Side-chain replacements in a nanobody against lactoylglutathione lyase

The target is a lactoylglutathione lyase from Pseudomonadota, or possibly one domain of it.

Target sequence: METNSDKPRVLSYGHALFMVEDLEKSVKFYTEKLGFVVRPAKPLADGRTFAAFEQGIALVAGRKPDHRQIDHVAFEVNDVRAMRDRLKKDGVPFFTDLHDGPYGLTIYIADLDGLKVELYQPGLKAEAASI

Starting nanobody: EVQVVESGGGLVQPGGSLRLSCAASGFSFSIVDVTIAWYRQAPGNQHERVAIILIDMGTIYRDSVKGRFTISRDNAKNTGYLQMNSLKSEDTAVYYCATSVLIKGPTSELIEYWGQGTQVTVSS

This is the structural model for those sequences.
């Protein structure tokens, strides 16, 4: 019997982060027109606010100078350290190495088209390098 | 405040060369801790990725520029570069530098900053 818990894999969709011109107006659109439910969220590290919804979308202001609306997509994995090791061995390009993200221990990789893909595991933190 | 500034654009003949520079400032981090990407936008089109240089020094190129363009960075100068050789008319666009910065805190976040763009025109 093989269990999927023994191999690194994506477990579930997390969210997609959209860049928008006016955060307050966009939040009203998603809540009032589509019935999205706001989830508690901390400001970004640079002080910008963002909105997260239970429906798996997040929004951040500051869309400039382009028309691109999607910053990244995010997925929960069963074992982010094992996933990181496998992806490095396979030559997948990384935007970041392991770090403590808002949803757990996190990496960002690039897909074949350069889209940022966030992979995270809840309940873990990055280890400091030590002897 | 964060600033990303491109330079090096201009008018060039087909087959010519240009070197674009991307200088990042106003961070608490240097660009050596980040990824650097070049995008371009011709009138009426969406932005398209041209090249990315990643934290592990891996590079990704759009197929149409492979072998002609080279992305690099100089960690001592906090500057990214796009060397563009064998330029063609279809390379005409505004070129944007985007830097993705991992900002450290109680939780760290990957945040992307864009410059204002620099015009590249390839015309006889």

Residues are numbered sequentially along each chain, not by an antibody scheme. The target's site includes a loop from G91 to P102, with the nonpolar run P93, F94 and F95, strand residues such as Y108, A110 and K116, and charged loops around D46 and R68. All structures and binding effects here come from computation, not experiment.

Each mutant is built on and compared with the baseline, the best design so far, which is initially the starting nanobody. Replacements are always in the binder.

Problem: What do S108M and Y113N do in CDR3?

Solution: Predicted affinity is lower, so both are dropped. S108 lies against target H99 and shares a backbone hydrogen bond with D100, while Y113 hydrogen-bonds to target D46. The mutant cannot be placed reliably, but asparagine may be too short to reach D46.

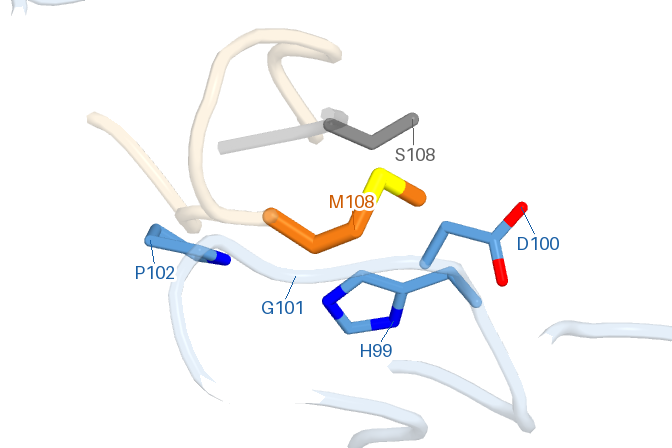
S108M overlaid on the baseline pose near target H99 and D100, with the old side chain gray, the new one orange and target residues blue. Here and below, any dashes link polar atoms that lie close in one sampled model; the description keeps to bonds found in a majority of the models.

Problem: How do I60L and Y113D fare?

Solution: This mutant scores below the baseline, which stays. Its binding geometry is uncertain. Leucine may fit target P93 differently than I60 does, and aspartate could repel target D46, the tyrosine's partner.

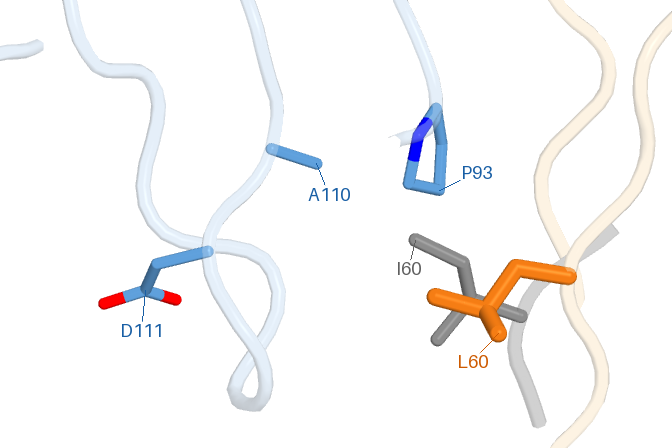
I60L beside target P93, A110 and D111.

Problem: What follows from L54F and G58K in CDR2?

Solution: Predicted affinity is far higher, and both enter the baseline. F54 keeps leucine's contacts with target P93, F94 and F95 and also reaches A110. K58 rests on target G91 and P93, where glycine had no lasting contact. The added packing plausibly outweighs the losses, which include binder D56's salt bridge to target K88 and binder I60's contact with P93. Neither replacement can be credited alone.

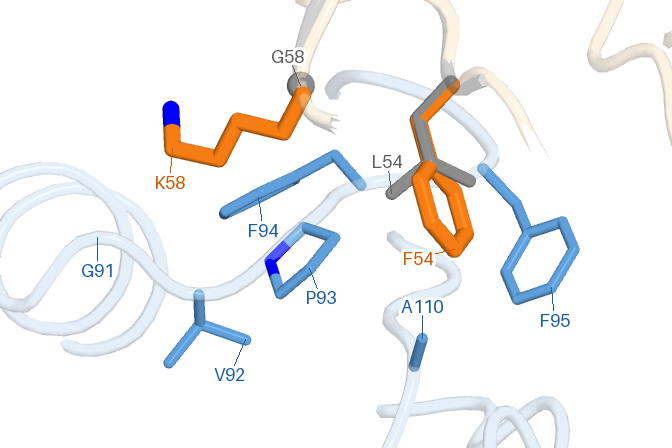
L54F and G58K with target G91 to F95 and A110.

Problem: What happens with T35M and F54V?

Solution: The pair scores far below the baseline and is discarded. In CDR1, M35 meets target F95 as threonine does. V54 no longer reaches target A110, and binder I55 loses target F95, suggesting that valine underfills this patch.

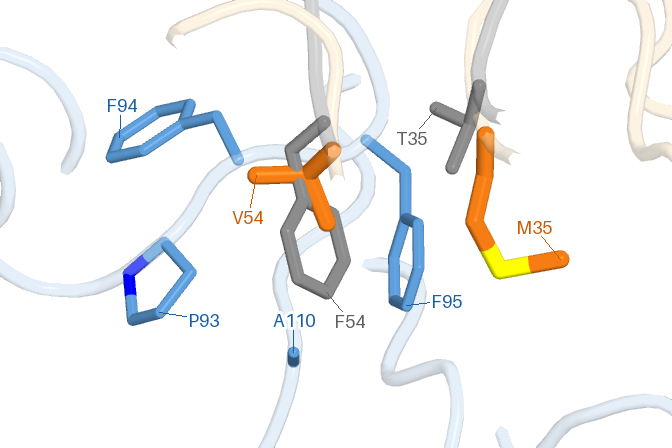
F54V and T35M near target P93, F94, F95 and A110.

Problem: Where do K58W and T107K rank?

Solution: They score far below the baseline, which stands. K58 covers target G91 and P93, and T107 covers target G101 and P102. No dependable complex emerges, so a poor fit of bulk or charge against these loop surfaces is only a guess.

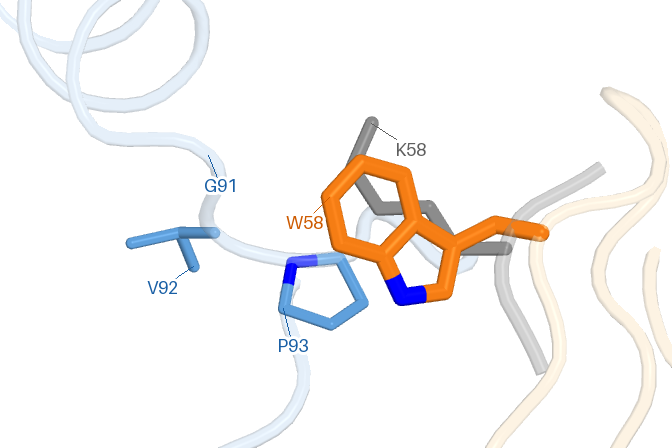
K58W beside target G91, V92 and P93.

Problem: What is the effect of I55M with E109L?

Solution: Predicted affinity is about the same, and the baseline is kept. M55 loses isoleucine's packing on target F94 to T96 and its backbone hydrogen bond to F94. L109 keeps target L44 and trades a hydrogen bond to A45 for contact with D46, while binder I103 leaves A45. The contacts do not explain why these losses cost so little.

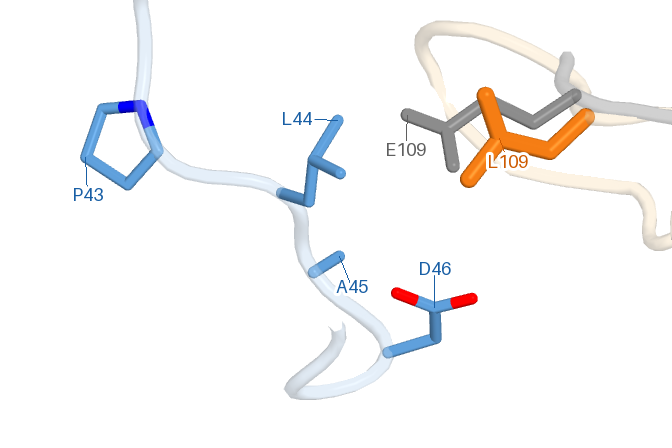
E109L alongside target P43 to D46.

Problem: How about D56L with L110Y?

Solution: Predicted affinity is far lower, and neither is retained. D56 only grazes the target, whereas L110 nestles among target F95, T96, Y108 and K116. Tyrosine may be too large there, though the mutant's placement is unresolved.

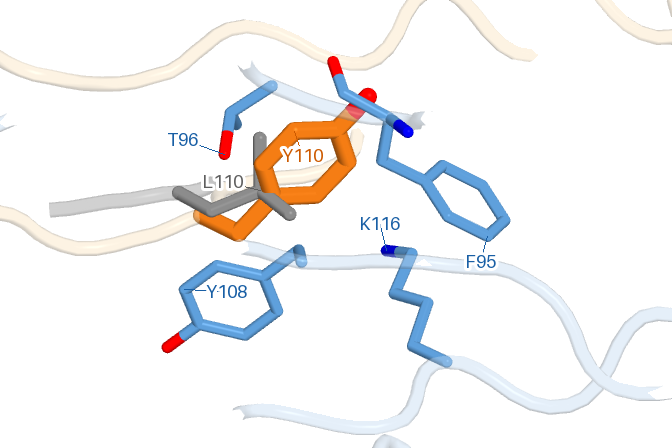
L110Y overlaid on the baseline pose among target F95, T96, Y108 and K116.

Problem: What comes of I55T and S100G?

Solution: The mutant scores far below the baseline and is set aside. It yields no trustworthy structure, but threonine offers less nonpolar surface to target F94 to T96, and glycine lacks the hydroxyl that S100 presents to target K116.

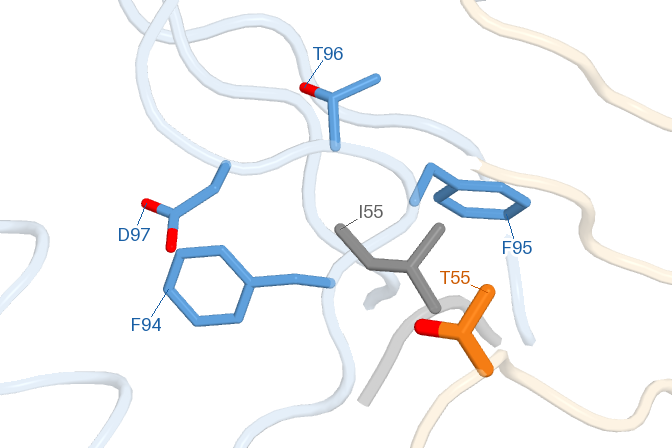
I55T next to target F94 to D97.

Problem: How do I55H and I103L compare with the baseline?

Solution: They score below it and are not kept. H55 loses the backbone bond to target F94 and merely brushes that loop, while L103 skims target A45, where isoleucine sits snugly. Looser packing probably outweighs a new contact between binder D33 and target T96.

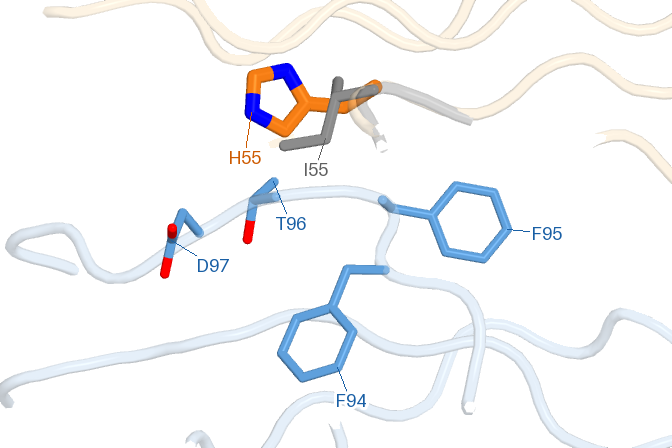
I55H near target F94 to D97.

Problem: What do F54V and L110D do together?

Solution: Predicted affinity is much lower, leaving the baseline unchanged. The new contacts cannot be assigned. Valine removes the ring that reaches target A110, and aspartate would put a charge against target F95 and Y108, so both are plausible causes.

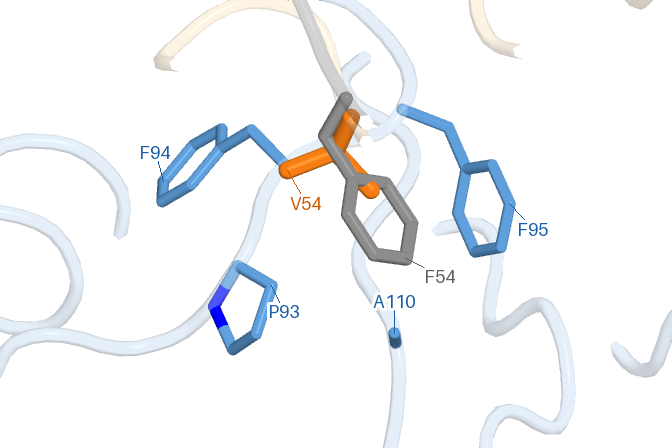
F54V facing target P93, F94, F95 and A110.

Problem: What results from K58V and I103K?

Solution: This pair scores far below the baseline and is dropped. V58 keeps target P93 but loses G91, and K103 still touches target A45. Shorter reach at 58 or added charge at 103 may matter, but the contacts barely account for so large a fall.

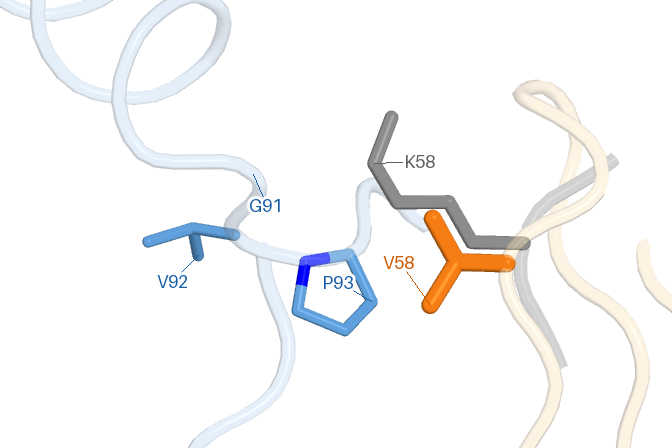
K58V with target G91, V92 and P93.

Problem: How does a mutant with T35Y and L110W perform?

Solution: Its predicted affinity is far lower, so the baseline holds. T35 and L110 both touch target F95, and large rings may crowd it. There is no reliable model of the complex to confirm this.

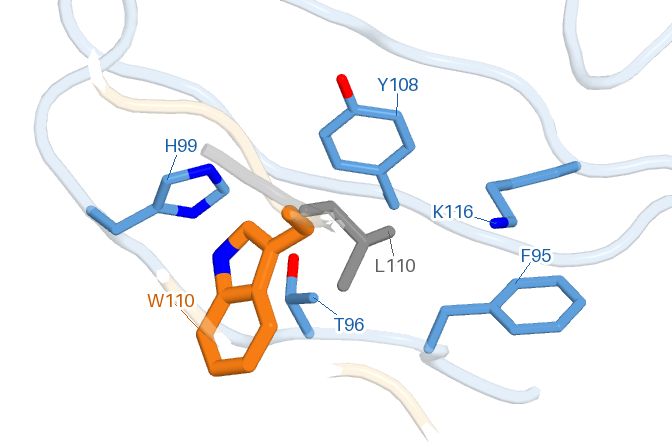
L110W among target F95, T96, H99, Y108 and K116.

Problem: What changes with S100Y and E112D?

Solution: The mutant scores above the baseline and takes its place. Y100 exchanges serine's hydrogen bond to target K116 for packing on F95 and K116, while binder L110 loses K116. The shorter D112 keeps the salt bridge to target R68, swaps K116 for R63 and remains near the like-charged D71. The ring's extra coverage may help, but the two effects cannot be separated.

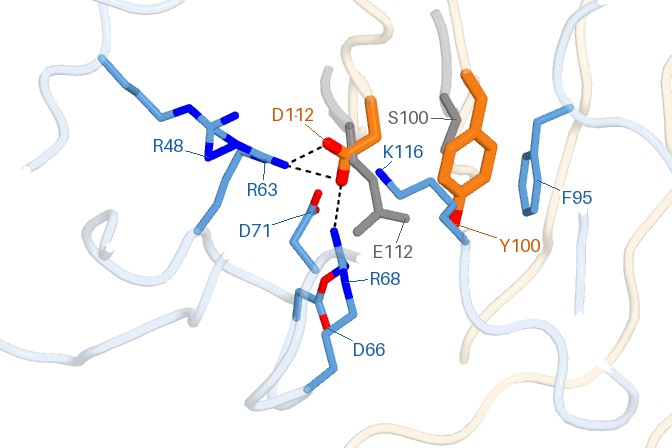
E112D and S100Y with target R63, R68, D71, F95 and K116.

Problem: Where do D56N and T107I lead?

Solution: Predicted affinity is higher, and both join the baseline. Where aspartate makes only glancing contact, N56 hydrogen-bonds to the backbone of target V92 and F94 and lies against P93 and F94. Its amide can donate hydrogen bonds, which may suit this backbone. I107 keeps threonine's contacts with target G101 and P102 using a less polar side chain, so it may also contribute. Elsewhere, binder D112 gains a salt bridge to target R48, and binder K58 loses a contact with target V92.

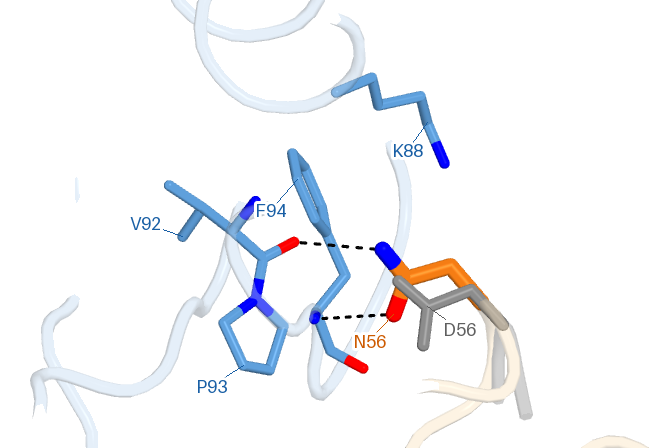
D56N near target K88, V92, P93 and F94.

Problem: What happens with T35F and L102T?

Solution: They score far below the baseline and are left out. How this mutant sits is unclear. Phenylalanine may crowd target F95, which T35 touches, and threonine may cover target H99 less well than leucine.

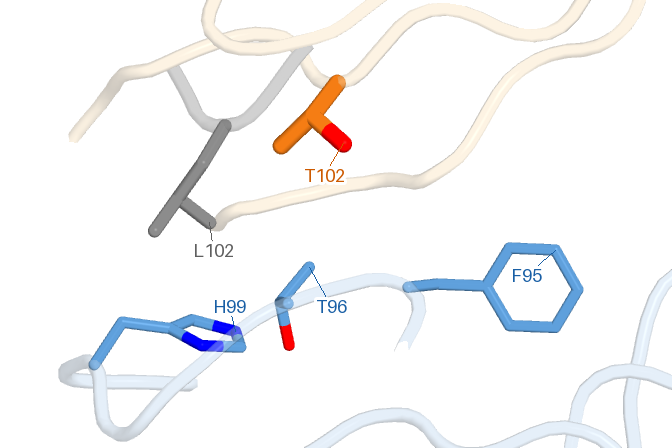
L102T beside target F95, T96 and H99.

Problem: How do I55L and L102F fare?

Solution: Predicted affinity is far lower, and the baseline remains. F102 still meets target H99, but L55 makes only faint contact with target F94 and F95. The nanobody shifts, and its N56 loses both packing and a hydrogen bond at F94. New contacts with target F50, H67 and K116 apparently do not compensate.

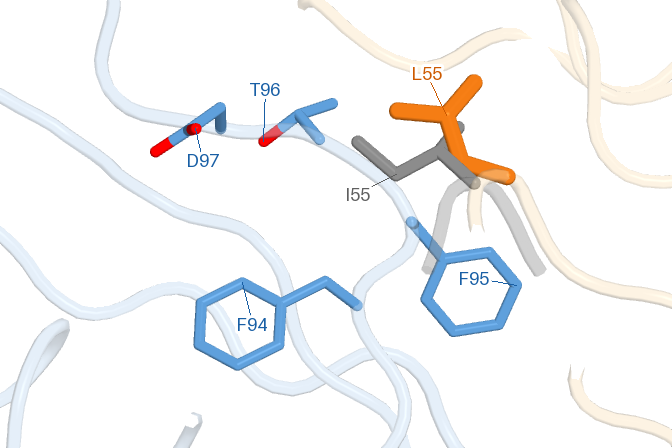
I55L alongside target F94 to D97.

The best design overall carries L54F, D56N, G58K, S100Y, T107I and E112D, and its predicted affinity is far higher than that of the start.

Final nanobody: EVQVVESGGGLVQPGGSLRLSCAASGFSFSIVDVTIAWYRQAPGNQHERVAIIFINMKTIYRDSVKGRFTISRDNAKNTGYLQMNSLKSEDTAVYYCATYVLIKGPISELIDYWGQGTQVTVSS

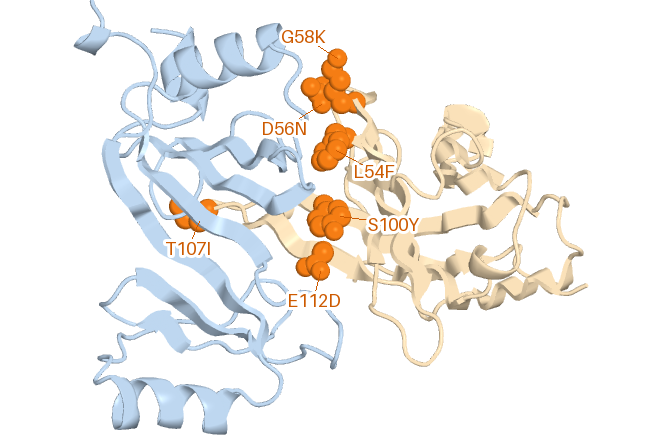
The final complex, with the target pale blue, the binder pale orange and side chains that differ from the start as orange spheres.

What does this target want from a binder? Because replacements come in pairs, preferences at single positions are inferences. The predictions favor a CDR2 that follows the target's G91 to T96 stretch closely, with an aromatic ring at 54, a neutral amide at 56 and a long lysine at 58. Isoleucine is the safest choice at 55, although one methionine mutant holds level.

In CDR3, they favor tyrosine at 100 and leucine at 110 around target F95, aliphatic side chains at 102, 103 and 107, aspartate at 112 facing the target's arginines, and tyrosine kept at 113. They argue against shrinking 54, placing large rings at 35 or 110, and adding charge at 103, 107 or 110.